# Mutating an antibody Fv against Acidovorax single-stranded DNA-binding protein

Target, single-stranded DNA-binding protein from Acidovorax: MSAPAWGMPMFDVLLSGRLRGGAQLRTASNGSPFATFRLAAASKTGESLLCSCVSFSQSVIDVVKELGDGDSLAVSGEAAISTWHGQDGVARLGLDVTAYAVLSAYHVGRKRAPAATAASRAGAQQ

Starting Fv (heavy chain H: and light chain L:, each numbered sequentially): VH: EVQLQQSGTVLARPGASVKMSCEASGYTSTSADIHWVKQRPGQGLEWIGAIDLSDGDASYIQKFKGKAKLTAVTSTTSVYMELSSLTNEDSAVYYCTLDEDMNLLEYWGQGTLVTVSA VL: EIVLTQSPVTLSVTPGDSVSLSCRASRDVHMVLHWFQQTSHESPRLLIKYVDELESGIPSRFSGSGSGTDFTLSINSVETEDFGMYFCQQGFSHLPTFGGGTKLEIK

All structures and binding outcomes here are computed predictions, not measurements.

## 1. H:S59I

The takeaway for H:S59I, in CDR-H2, is that predicted binding holds steady. H:Ser59 rests against target Trp84, and isoleucine does the same, while L:His30 picks up a contact with target Thr98. A larger, greasier side chain beside the indole seems to add little, so the starting design remains the reference.

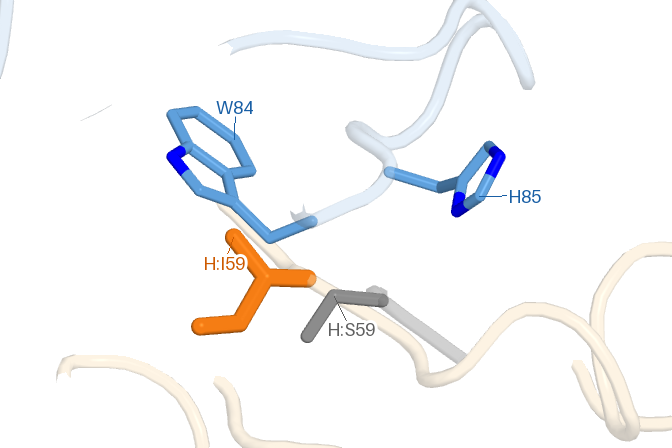
H:S59I beside target Trp84 and His85, with the old side chain gray, the new one orange and target residues blue. Dashes in these pictures mark polar contacts in a single prediction; only those that persist from model to model count as bonds in the text.

## 2. L:Y50N

Next is L:Y50N in CDR-L2, and this mutant is predicted to bind more loosely than the reference. L:Tyr50 lies against target Arg26 and Phe34, both natural partners for an aromatic ring. Asparagine probably cannot cover that surface, though the mutant's pose is too uncertain to show what it does instead. Tyrosine stays.

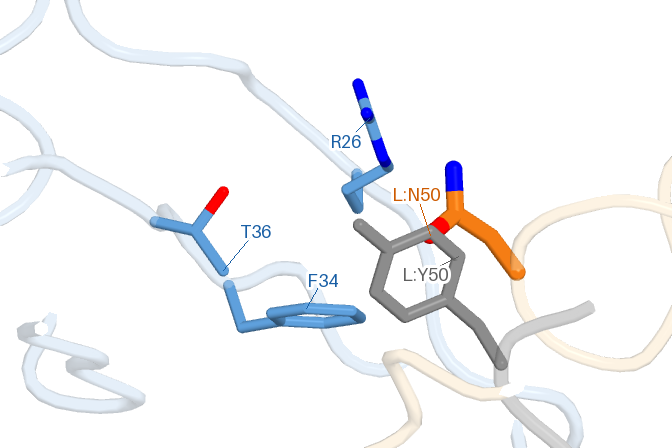
L:Y50N with target Arg26, Phe34 and Thr36.

## 3. L:S93E

In the L:S93E mutant, the modelled interaction is greatly weakened. L:Ser93, in CDR-L3, hydrogen bonds to target Asp96. Glutamate would bring a longer, negatively charged side chain up to that carboxylate, so repulsion and crowding are both plausible. The complex cannot be modelled reliably enough to tell, and the mutation is dropped.

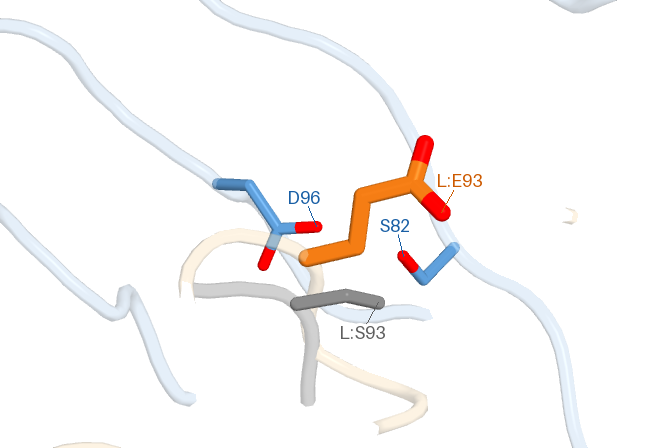
L:S93E with target Ser82 and Asp96.

## 4. L:F92K

For L:F92K, one residue earlier in the loop, computed binding is about unchanged. L:Phe92 sits against target Val54, Asp96 and Val97. Lysine keeps the Val54 contact, presumably through its aliphatic stem, and hydrogen bonds to the Val97 backbone, while L:Ser93 loses its bond to target Asp96. Gains and losses may simply cancel, and the reference keeps phenylalanine.

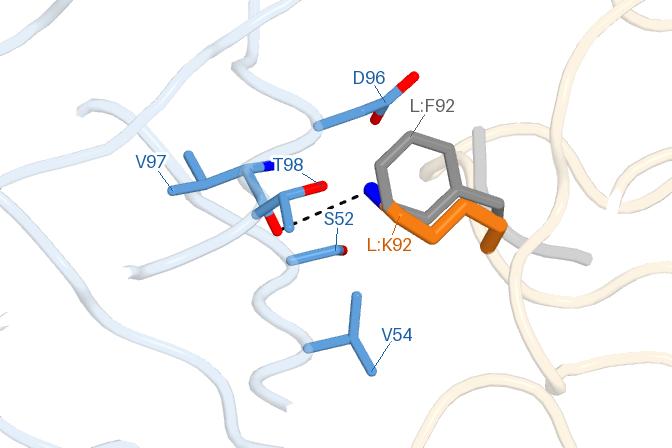
L:F92K with target Ser52, Val54, Asp96, Val97 and Thr98.

## 5. H:D33Q

With H:D33Q in CDR-H1, we get a mutant expected to bind about as tightly as the reference. H:Asp33 forms salt bridges with target Arg20 and Arg38, whereas glutamine only grazes Arg38. Elsewhere, L:His30 gains a contact with target Thr98 and L:His94 loses one with target Leu95. The contacts do not explain why losing the salt bridges costs so little. Aspartate is retained.

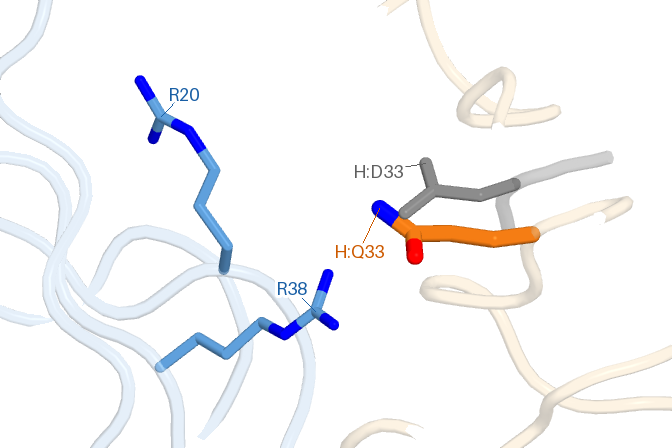
H:D33Q with target Arg20 and Arg38.

## 6. L:L95Y

In the L:L95Y mutant, the predicted interaction is weakened. L:Leu95, in CDR-L3, just brushes target Thr83, and tyrosine makes only glancing contact with Thr83 and Trp84. The losses lie elsewhere: H:Met102 leaves target Cys53, L:His94 leaves target Cys51, and L:Ser93 no longer bonds to target Asp96. The bulky ring may unsettle the surrounding interface while offering little itself, and it is not kept.

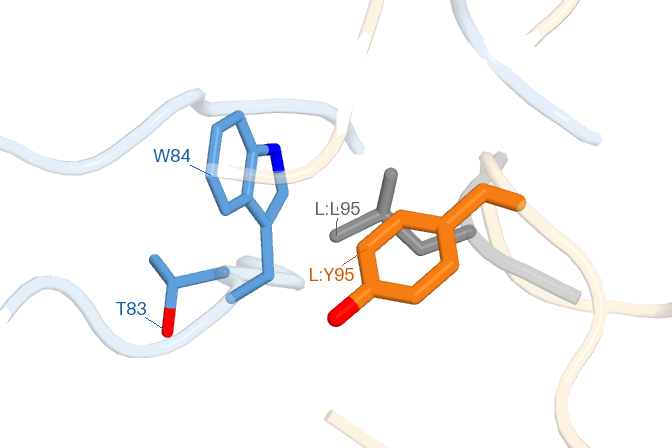
L:L95Y with target Thr83 and Trp84, the old binder superposed on the new pose.

## 7. L:L95I

The verdict on L:L95I is that predicted binding stays level. Isoleucine trades leucine's faint touch on target Thr83 for a fuller contact with Trp84, and H:Gln62 loses its hydrogen bond to target His85. Taken with the tyrosine result, this suggests that the position accepts a leucine-sized aliphatic more readily than a large ring. The reference is unchanged.

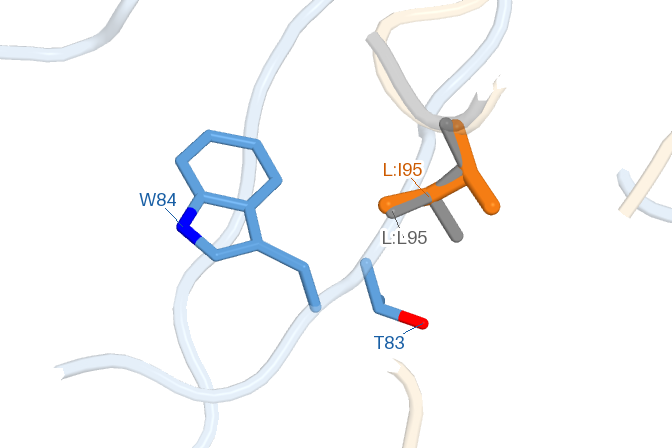
L:L95I with target Thr83 and Trp84.

## 8. L:K49R

The framework mutation L:K49R gives a binder modelled to be about as tight as the reference. L:Lys49 puts a positive charge near target Arg26, and arginine leaves that mismatch in place. The L:Glu53 salt bridge to target Arg26 disappears, as do hydrogen bonds from H:Gln62 to target His85 and from L:His94 to the target Leu50 backbone. Why these losses do not register is unclear. Lysine stays.

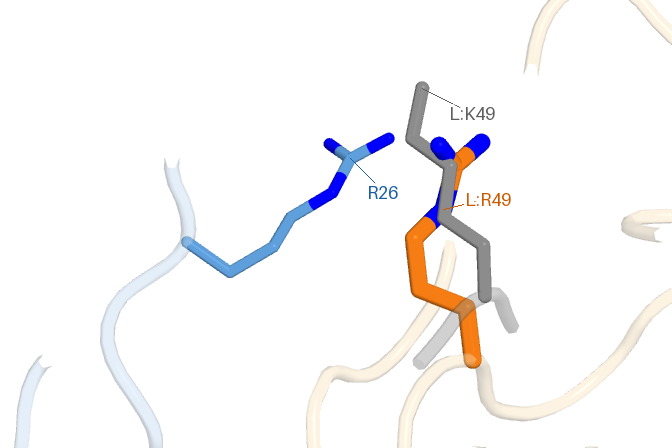
L:K49R with target Arg26.

## 9. H:S59N

In the H:S59N mutant, the computed interaction is strengthened. Asparagine keeps serine's contact with target Trp84 and adds hydrogen bonds to Trp84 and Arg92, although H:Gln62 loses its bond to target His85. Since isoleucine made no difference here, the gain probably comes from an amide that reaches polar partners rather than from size alone. This mutant becomes the reference.

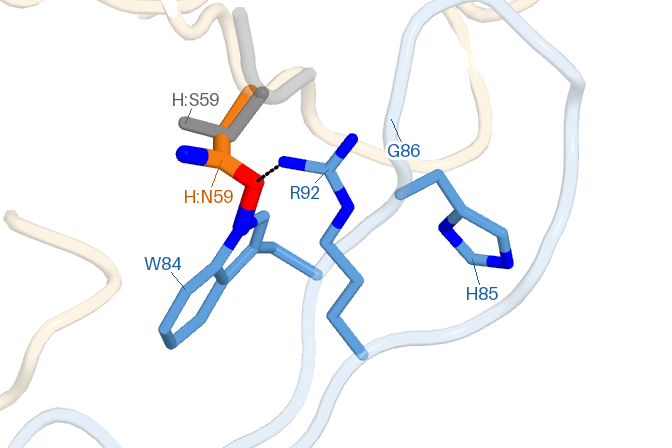
H:S59N with target Trp84, His85, Gly86 and Arg92.

## 10. L:D52N

For L:D52N in CDR-L2, predicted binding holds at the level of the new reference. L:Asp52 touches target Ala28 and Ser29 and hydrogen bonds to both the backbone and side chain of Ser29. Asparagine still touches Ser29 but gives up the rest. Bonds to this loop residue may be worth little if water can readily replace them. The mutation is not carried forward.

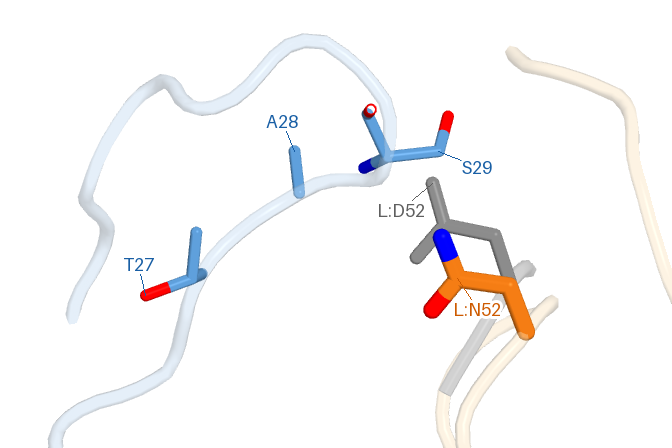
L:D52N with target Thr27, Ala28 and Ser29.

## 11. H:A58V

Turning to H:A58V in CDR-H2, the mutant is expected to bind about as well as the reference. H:Ala58 skims target His85, Gly86, Gln87 and Arg92. Valine settles against Gln87, but H:Tyr60 loses its own contact with that residue. One contact appears to replace another, and alanine remains.

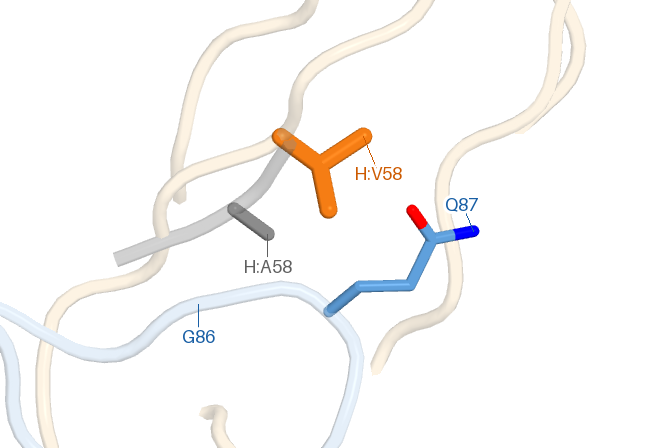
H:A58V with target Gly86 and Gln87.

## 12. L:S93Y

In the L:S93Y mutant, the modelled interaction is weakened. In the current reference, L:Ser93 lies only lightly against target Ser82 and Asp96. Tyrosine presses against Asp96, and L:Asp52 loses a hydrogen bond to target Ser29. Both glutamate and tyrosine fare worse than serine, which points to a preference for a small side chain beside target Asp96. Serine stays.

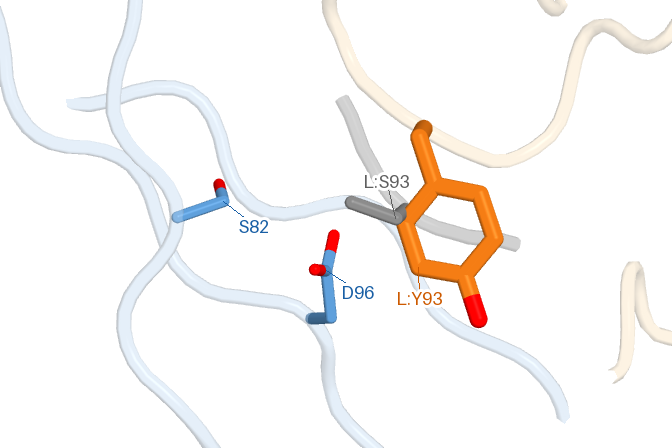
L:S93Y with target Ser82 and Asp96.

## 13. L:F92W

The result for L:F92W is that predicted binding deteriorates sharply. Phenylalanine fits against target Val54, Asp96 and Val97, but the tryptophan mutant yields no dependable pose from which to read contacts. Because flexible lysine was tolerated, the broad, rigid indole may simply not fit. The mutation is discarded.

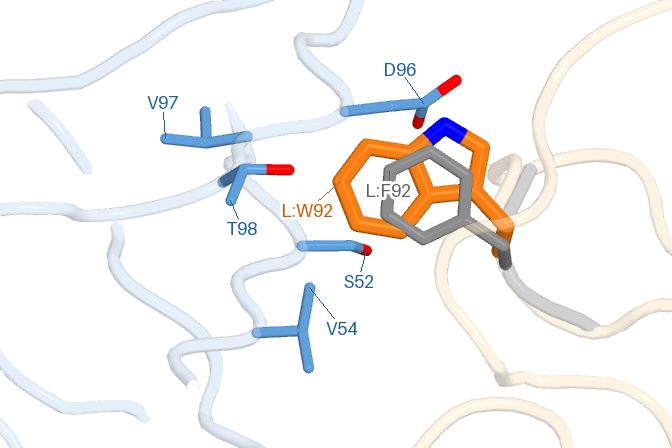
L:F92W with target Ser52, Val54, Asp96, Val97 and Thr98.

## 14. H:D101S

H:D101S, in CDR-H3, produces a mutant predicted to bind more tightly than the reference. H:Asp101 touches target Gln24, forms a salt bridge with Arg26 and hydrogen bonds to Thr36. Serine keeps only the Gln24 contact, while neighbouring H:Met102 gains one with target Arg38. The contacts explain this poorly; perhaps the short aspartate makes its bonds at the cost of local strain. H:Ser101 joins H:Asn59 in the reference.

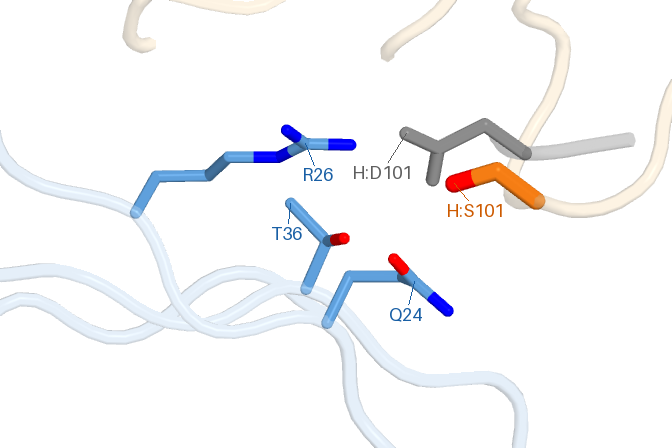
H:D101S with target Gln24, Arg26 and Thr36.

## 15. H:S101E

In the H:S101E mutant, the computed interaction is strengthened further. Glutamate keeps serine's contact with target Gln24, restores the salt bridge to Arg26 and adds a hydrogen bond from its own backbone to Arg38. So negative charge itself is unlikely to have been aspartate's problem. The extra methylene may let the carboxylate reach Arg26 while the loop sits more comfortably. This mutant is the new reference.

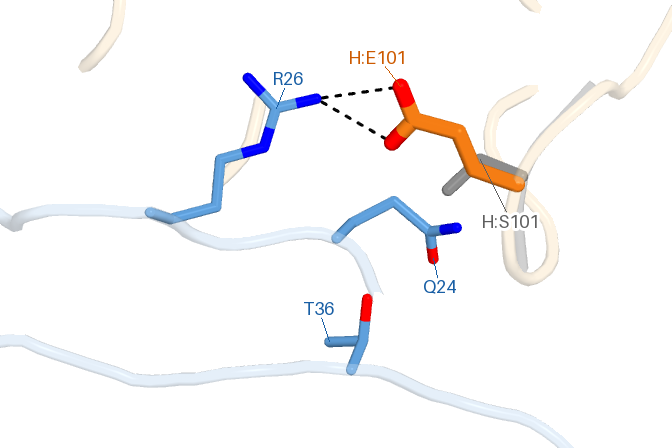
H:S101E with target Gln24, Arg26 and Thr36.

## 16. L:H30L

The takeaway for L:H30L, in CDR-L1, is that predicted binding is essentially unchanged. L:His30 lies against target Val54 and Phe56 and hydrogen bonds to Thr98. Leucine touches the same residues without the hydrogen bond. Covering this largely hydrophobic patch seems to matter more than the polar interaction, and histidine is kept.

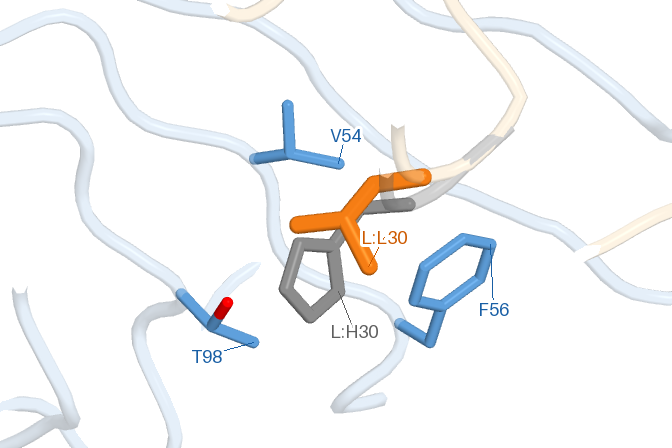
L:H30L with target Val54, Phe56 and Thr98.

## What the target wants from a binder

The best design differs from the start by H:S59N+H:D101E, the latter reached by way of serine, and is predicted to bind far better, with a confidently modelled interface.

Final Fv: VH: EVQLQQSGTVLARPGASVKMSCEASGYTSTSADIHWVKQRPGQGLEWIGAIDLSDGDANYIQKFKGKAKLTAVTSTTSVYMELSSLTNEDSAVYYCTLDEEMNLLEYWGQGTLVTVSA VL: EIVLTQSPVTLSVTPGDSVSLSCRASRDVHMVLHWFQQTSHESPRLLIKYVDELESGIPSRFSGSGSGTDFTLSINSVETEDFGMYFCQQGFSHLPTFGGGTKLEIK

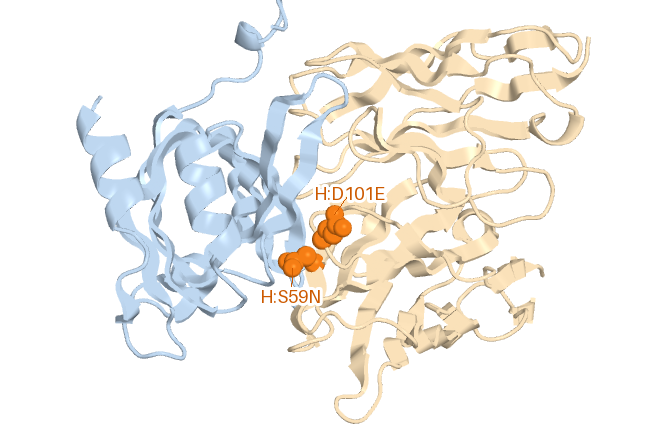
The whole final complex, with the target pale blue, the binder pale orange and side chains that differ from the start as orange spheres.

The predictions favor polar side chains of the right reach facing the target's arginines. That means asparagine at H:59, lying against target Trp84 and bonding to Arg92, and glutamate at H:101, pairing with target Arg26. H:Asp33, H:Asp52, H:Asp57 and L:Glu53 also pair with target arginines, but a salt bridge does not guarantee a predicted benefit: H:Asp33 can be replaced by glutamine, and serine beats aspartate at H:101.

Across the target's strands, the models favor the aromatic L:Tyr50 against target Arg26 and Phe34, phenylalanine or a flexible lysine at L:92 against target Val54, and a small serine at L:93 beside target Asp96. Histidine or leucine serves at L:30, and leucine or isoleucine at L:95. H:Met102 and L:His94 make extensive contact around target Ser52, and H:Tyr60 bonds backbone to backbone with target His85, though these positions were not mutated.

The predictions argue against replacing L:Tyr50 with asparagine and, above all, against crowding CDR-L3, whether with tryptophan at L:92, glutamate or tyrosine at L:93, or tyrosine at L:95.